# Binder mutations against a DUF982 domain-containing protein

The target is a DUF982 domain-containing protein from Hyphomicrobiales; the sequence shown may be one domain of it.

Target sequence: MDYLHFFSPVRISRGQGHPVEEVDNVAEAMVFLRKWPTGRRGPVYQCALNCCAAALSGQMSAEEARKAFTGFARITRLLDDDMALPVAGENRADIYALRR

Starting minibinder sequence: MSREVFIEILEELLEIAEENGLSDEDREIIREEIQLVRDNPNYDFRVTRNIAKTVRKWFRKGRDPREVIRAFREFIRAVR

Predicted complex (target, then binder):
Amino acid sequence: MDYLHFFSPVRISRGQGHPVEEVDNVAEAMVFLRKWPTGRRGPVYQCALNCCAAALSGQMSAEEARKAFTGFARITRLLDDDMALPVAGENRADIYALRR
Amino acid sequence: MSREVFIEILEELLEIAEENGLSDEDREIIREEIQLVRDNPNYDFRVTRNIAKTVRKWFRKGRDPREVIRAFREFIRAVR
Repeated sequence: MDYLHFFSPVRISRGQGHPVEEVDNVAEAMVFLRKWPTGRRGPVYQCALNCCAAALSGQMSAEEARKAFTGFARITRLLDDDMALPVAGENRADIYALRR
Repeated sequence: MSREVFIEILEELLEIAEENGLSDEDREIIREEIQLVRDNPNYDFRVTRNIAKTVRKWFRKGRDPREVIRAFREFIRAVR
């Protein structure tokens, strides 16, 4: 609680060849977001960044920031769990399934 | 006031979805959020309010309404 620690870490998988990363607190989530590619910073990224920043300034709880960061991670398919959202983000195959 | 502002934003997103022919699912998730806010005085909507405000801002700056409403729906589903 003192450093905005999450009750459980958010586990990040970037794919094959990369170790699973554990994000344990808001500051670590913020570091992760600041490294995210500039061309992939849409509204979901911005929401996660805003919520993490609000938590660091005392305007949100660490768990609220975790919720937003987890949502960002789920949509961008970063979560290392047994059930990631199969179609998340703006560029998924089902987004293009009804192409003209 | 905060609840009322959030509902106004959600109503604007619903109008955007209707005017641009987005799916029933896109519209329904917005209606559900409005109902949750209206029916539950203790509903903690800070995270969902942030995405709603962000999506509205991007729409007002000229982003494709289908993309921004879809981003809203995907985020709401991801955090519920």

Every structure and every effect described here is computed, not measured: the complexes are predicted, then judged at the binding interface.

## D44R with V55Y

Q: Could you possibly give me your verdict on D44R plus V55Y: a help, a hindrance, or neither for binding the target?

A: A hindrance, by prediction, and a large one. The best design so far remains the starting one. D44 sits in a binder loop, with its negative charge near the target's E64, and V55, on helix 3, only grazes P43. The mutant has no dependable predicted pose, so there are no new contacts to read. Swapping a like charge for an opposite one looks sensible on paper, so the bulkier tyrosine may be the problem, but the pair can't be separated.

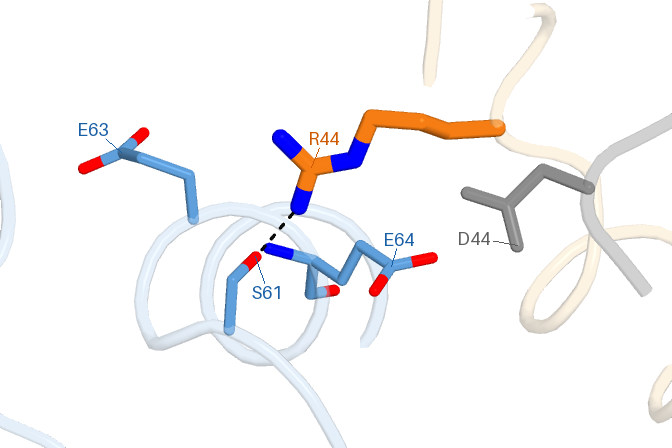
Close-up of the D44R mutation, with the old side chain in gray, the new one in orange and the target's S61, E63 and E64 in blue. In every panel, a dashed line is a polar contact in that particular model; the text goes by what most predictions agree on, which may be fewer bonds.

## R46E with I51F

Q: How would you characterise the impact of R46E and I51F on the bound state?

A: The bound state is predicted to be strongly destabilised, and the mutant is dropped. Both residues are on helix 3. In the best design so far, R46 forms a salt bridge with the target's E64, hydrogen-bonds to the backbone of Q59 and rests against M60, while I51 sits against P43 and C47. The mutant's modelled complex is too uncertain to show what replaces these. Glutamate would put a second negative charge near E64, a likely part of the trouble, though I51F may share the blame.

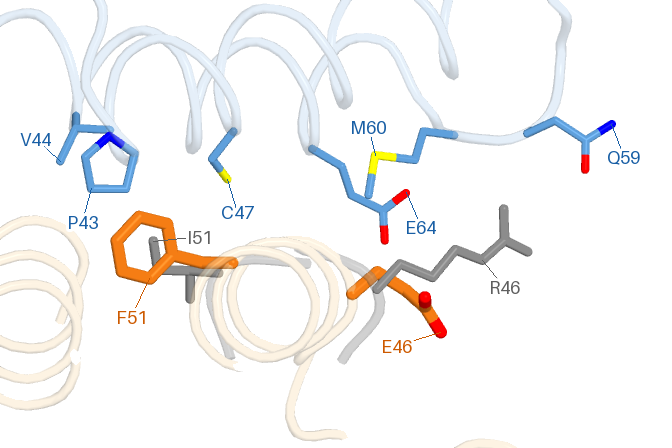
Close-up of the R46E and I51F mutations, with the target's P43, V44, C47, Q59, M60 and E64.

## V68Q

Q: Good or bad for binding: V68Q?

A: Good, according to the prediction, and the mutant becomes the best design so far. V68 is on helix 4 and has no lasting contact with the target. Q68 manages only a light touch on P43. That is too little to account for the gain; perhaps a polar side chain simply suits this sparsely covered spot better than a greasy one.

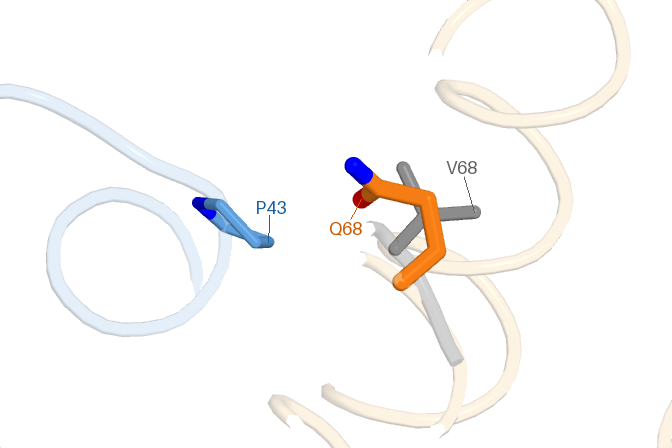
Close-up of the V68Q mutation beside the target's P43.

## T54V

Q: Is T54V deleterious to binding of the target?

A: No; it is predicted to be advantageous, and the mutation is carried forward. On helix 3, T54 lies against the target's P43 and Q46, and V54 keeps both neighbours. Valine is close to threonine in size but lacks the hydroxyl, which probably suits the greasy face of P43. Away from the mutation, the binder's N50 now meets the target's own N50, E67 meets Y96, and R70 hydrogen-bonds to N91, so the benefit may not be purely local.

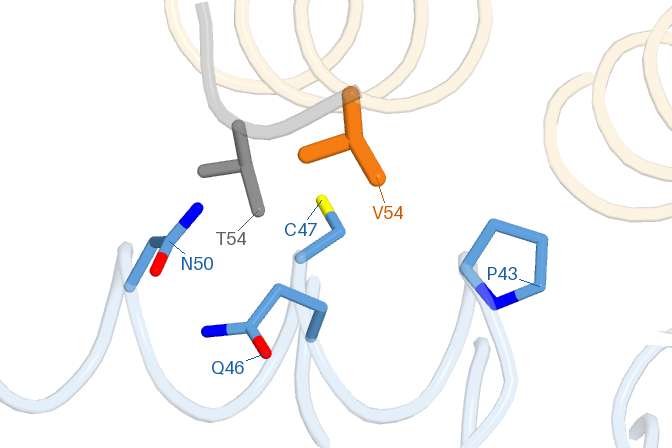
Close-up of the T54V mutation, with the target's P43, Q46, C47 and N50.

## V47I with I51M

Q: Could you possibly give me your verdict on V47I plus I51M: a help, a hindrance, or neither for binding the target?

A: A hindrance in the model, and a large one, so the best design so far is unchanged. These helix 3 residues both face the target: V47 against E64, K67 and A68, and I51 against P43, V44 and C47. Both mutations are greasy for greasy, yet the predicted pose becomes unreliable. Isoleucine is larger than valine, and the space at 47 may be tight, but this pair alone can't say which change does the harm.

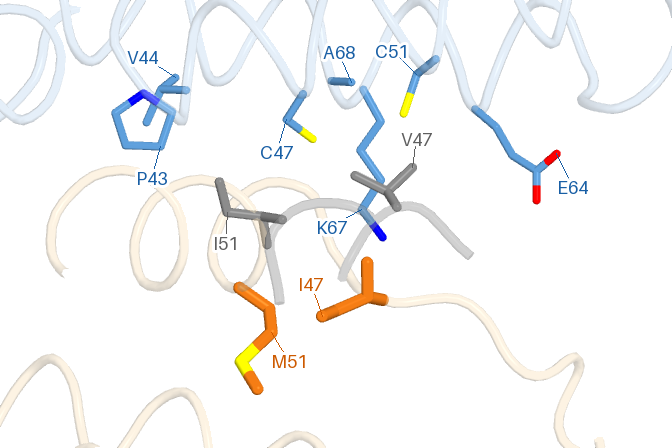
Close-up of the V47I and I51M mutations, with the mutant laid onto the earlier design's pose and the target's P43, V44, C47, C51, E64, K67 and A68 drawn.

## D44N with V47I

Q: How would you characterise the impact of D44N and V47I on the bound state?

A: The bound state is again predicted to be strongly destabilised, and neither mutation is kept. D44N removes the loop's negative charge near the target's E64, which ought to ease repulsion. V47I once more enlarges the side chain that meets E64, K67 and A68. With no trustworthy pose, the new contacts are unknown. V47I has now appeared in two failing pairs, which raises suspicion without proving it guilty.

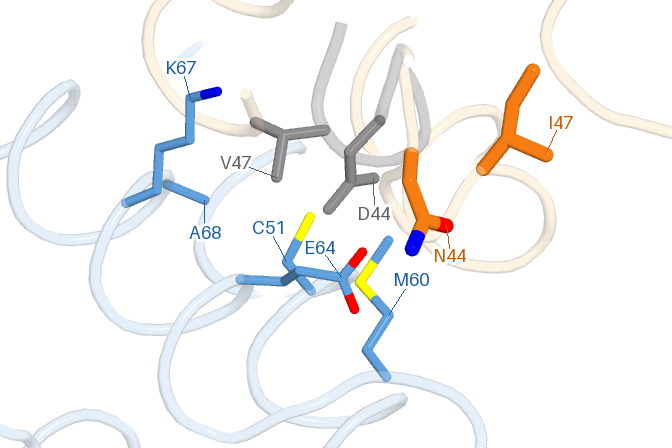
Close-up of the V47I and D44N mutations, with the mutant laid onto the earlier design's pose and the target's C51, M60, E64, K67 and A68 drawn.

## D44K, V47I and R70I

Q: Good or bad for binding: D44K, V47I and R70I together?

A: Bad, and by a wide margin in the prediction; the best design so far stands. D44K puts a positive charge near the target's E64, and V47I adds bulk on helix 3. On helix 4, R70 touches N91 and Y96 and hydrogen-bonds to both, which isoleucine's side chain cannot do. Losing that polar link may hurt, as may the larger residue at 47. The mutant's pose is too unsure to apportion blame.

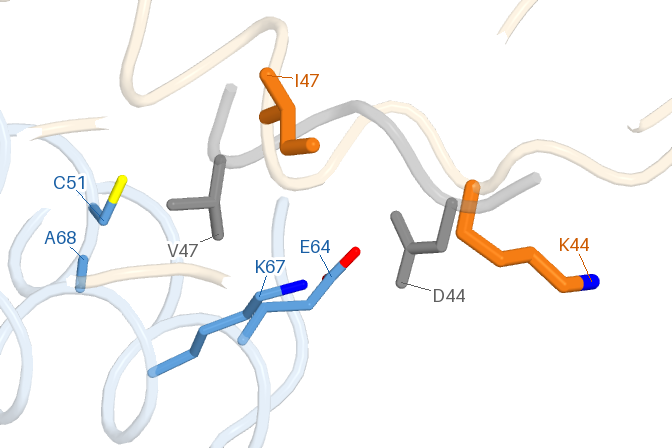
Close-up of the V47I and D44K mutations, with the mutant laid onto the earlier design's pose and the target's C51, E64, K67 and A68 drawn.

## N50V with W58N

Q: Is the pair N50V and W58N deleterious to binding of the target?

A: No; the pair is predicted to be advantageous, and it gives a new best design so far. Both sit on helix 3. The binder's N50 touches the target's C47, N50 and C51 and hydrogen-bonds to that N50; V50 gives up the bond and lies against C47, C51 and M60. W58 covers G42, P43 and A97, whereas N58 hydrogen-bonds to Q46. Greasy valine plausibly suits the cysteines and methionine, but the two mutations share the credit. The gain comes even though E67 loses Y96 and R70 loses N91.

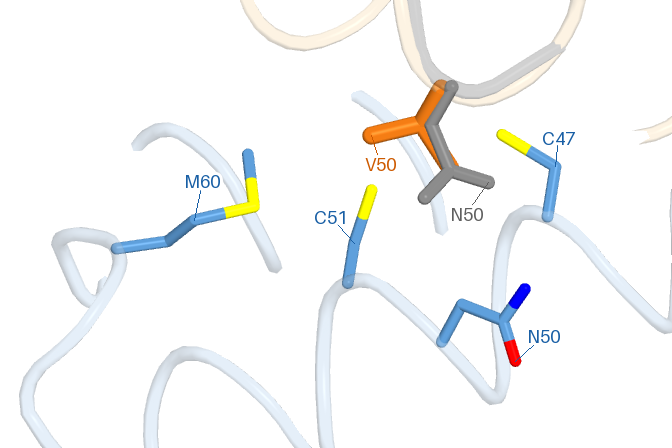
Close-up of the N50V mutation, with the target's C47, N50, C51 and M60.

## R46Q

Q: Could you possibly give me your verdict on R46Q: a help, a hindrance, or neither for binding the target?

A: Neither, really, as far as the prediction can tell, so R46 stays in the best design so far. R46 has a salt bridge with the target's E64, a hydrogen bond to the backbone of Q59 and contact with M60. Q46 keeps only its contact with E64, and V50 also lets go of M60. On contacts alone one might expect a loss; why the mutant holds level isn't clear from them.

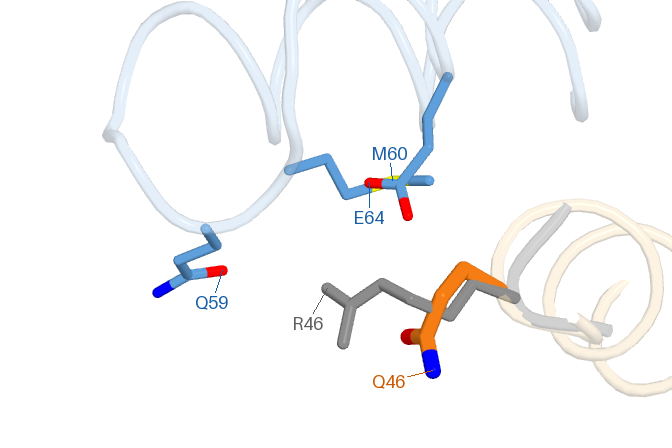
Close-up of the R46Q mutation, with the target's Q59, M60 and E64.

## F75Q

Q: How would you characterise the impact of F75Q on the bound state?

A: The bound state is predicted to be severely destabilised, and F75 is retained. This helix 4 phenylalanine lies among the target's V44, C47, A68, G71 and I75. With glutamine there, the model finds no pose worth trusting. As this is a single mutation, the loss belongs to it: a polar, non-aromatic side chain is probably a poor match for so greasy a setting.

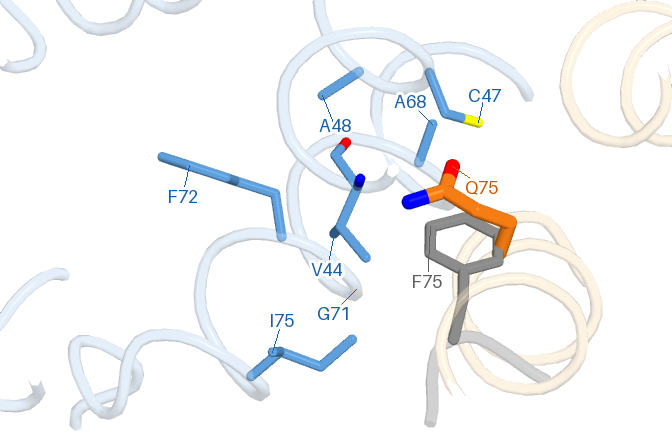
Close-up of the F75Q mutation, with the mutant laid onto the earlier design's pose and the target's V44, C47, A48, A68, G71, F72 and I75 drawn.

## V47A, V50I and F75I

Q: Good or bad for binding: V47A, V50I and F75I together?

A: Bad, with a large predicted loss, so the best design so far doesn't change. The binder shifts on the target. A47 keeps E64, adding a backbone hydrogen bond to it, but loses K67 and A68. I50 exchanges M60 for the target's N50, and I75 holds only C47 of F75's five neighbours. R46 loses its salt bridge with E64, and A78 its backbone hydrogen bond to R74. Isoleucine lacks phenylalanine's flat ring, a likely contributor, but three mutations are tangled here.

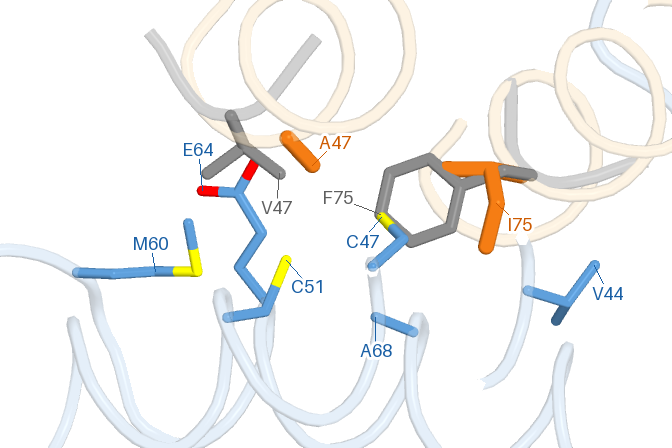
Close-up of the F75I and V47A mutations, with the old binder laid onto the new pose and the target's V44, C47, C51, M60, E64 and A68 drawn.

## F75Y

Q: Is F75Y deleterious to binding of the target?

A: Yes, deleterious in the prediction, though less drastically than F75Q, and the mutant is set aside. Y75 stays against the target's V44, C47, G71 and I75. It no longer rests on A68 but hydrogen-bonds to that residue's backbone. Keeping the aromatic ring probably preserves most of the fit, while the added polar hydroxyl may cost something in greasy surroundings.

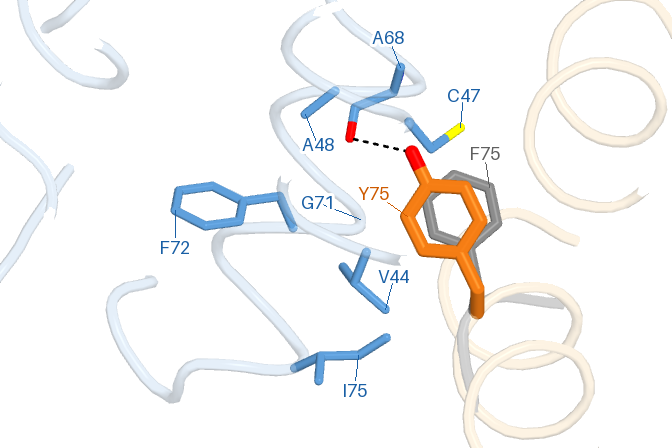
Close-up of the F75Y mutation, with the target's V44, C47, A48, A68, G71, F72 and I75.

## D44N, I51M and V79I

Q: Could you possibly give me your verdict on D44N, I51M and V79I together: a help, a hindrance, or neither for binding the target?

A: A help, the model predicts, and all three mutations enter the best design so far. In the loop, N44 hydrogen-bonds to the target's E64, where D44 set one negative charge near another. On helix 3, M51 keeps P43 and C47 and adds V44. On helix 4, I79 stays on K67, as V79 did. Elsewhere Q68 now rests on P43, while V50 loses M60. Relief of the charge clash is a reasonable guess at part of the gain, but the trio can't be divided.

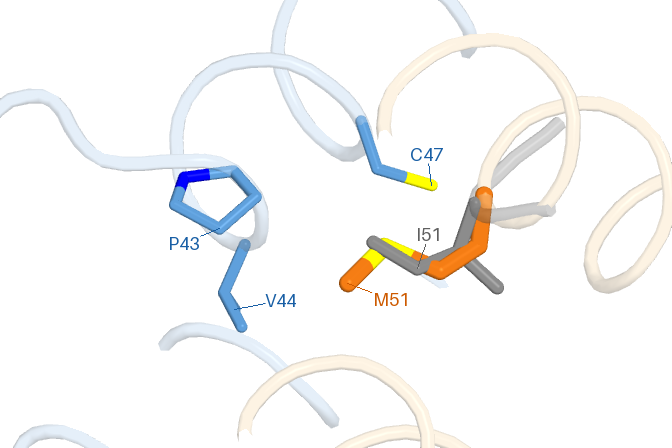
Close-up of the I51M mutation, with the target's P43, V44 and C47.

## A71S

Q: How would you characterise the impact of A71S on the bound state?

A: The bound state is predicted to be essentially unaltered, so A71 stays. On helix 4, alanine and serine alike sit against the target's P43. Serine is nearly as small, which probably explains why so little changes.

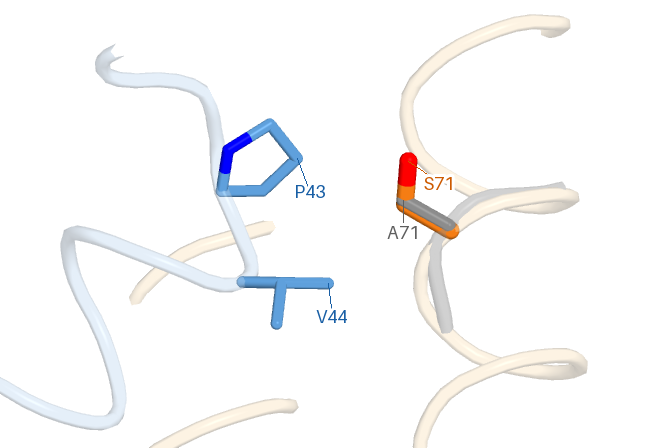
Close-up of the A71S mutation, with the target's P43 and V44.

## R46F with M51V

Q: Good or bad for binding: R46F and M51V together?

A: Bad, with a large predicted loss, and the best design so far keeps R46 and M51. F46 still touches the target's E64 but has no charge with which to form R46's salt bridge. V51, shorter than methionine, keeps C47 and loses P43 and V44. Nearby, V47 loses K67, V50 loses C47 and F75 loses G71. Both mutations give up something, and their shares can't be told apart.

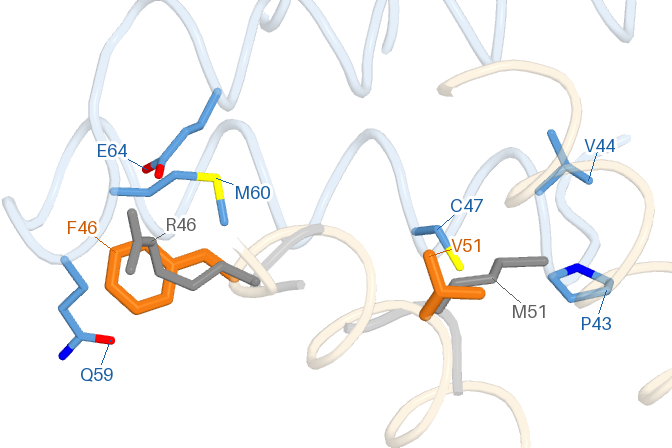
Close-up of the R46F and M51V mutations, with the target's P43, V44, C47, Q59, M60 and E64.

## F75Y, now alongside N44, M51 and I79

Q: Is F75Y deleterious to binding of the target in this newer background?

A: No, it is predicted to be neutral here, and F75 is kept. This time Y75 holds the target's V44, C47, A68 and G71, hydrogen-bonds to the backbone of A68 and loses I75. The same mutation scored as a loss in the earlier background, so its cost seems to depend on its surroundings. Retaining the aromatic ring likely keeps it workable.

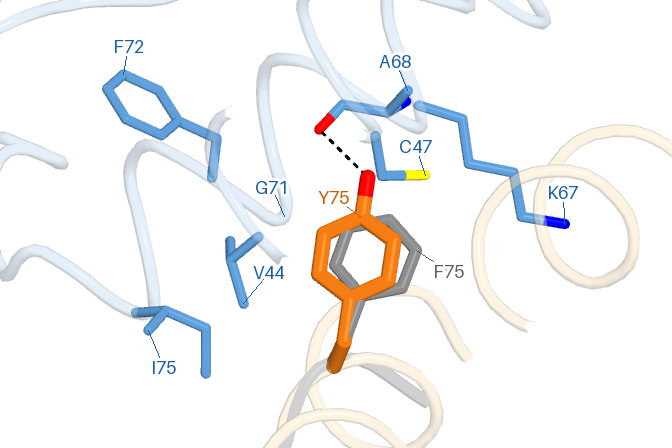
Close-up of the F75Y mutation, with the target's V44, C47, K67, A68, G71, F72 and I75.

## The overall best design

The best design overall is the one that took in D44N, I51M and V79I, on top of V68Q, T54V, N50V and W58N. It is predicted to bind far better than the starting design.

Best binder sequence: MSREVFIEILEELLEIAEENGLSDEDREIIREEIQLVRDNPNYNFRVTRVMAKVVRKNFRKGRDPREQIRAFREFIRAIR

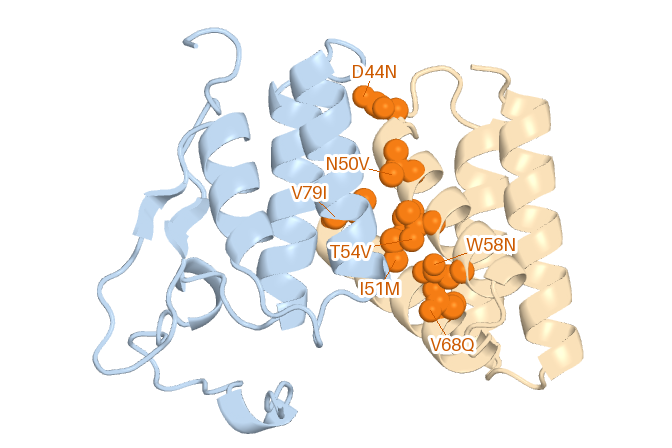
The whole complex, with the target in pale blue, the binder in pale orange and the side chains that differ from the start as orange spheres.

## What this target wants from a binder

The predictions favor a greasy centre with polar contacts around it. On helix 4, position 75 wants an aromatic ring among the target's V44, C47, A68, G71 and I75: phenylalanine is safest, tyrosine is neutral at best, and glutamine is heavily penalised.

On helix 3, valine at 54 suits P43 and Q46. Valine at 50, facing C47 and C51, came in with N58, which reaches Q46, so their merits are shared. Methionine at 51 covers P43, V44 and C47, but it appears in one failing pair as well as the winning trio. Valine is the prudent choice at 47: isoleucine appears in three failing mutants and alanine in one, always in company.

Near the target's E64, avoid negative charge. Asparagine at 44 is favored within its trio, while arginine and lysine there appear only in failing combinations. At 46, arginine offers a salt bridge and glutamine does about as well; glutamate and phenylalanine were modelled only in losing pairs.

At the edge by P43, glutamine at 68 helps, and position 71 accepts alanine or serine.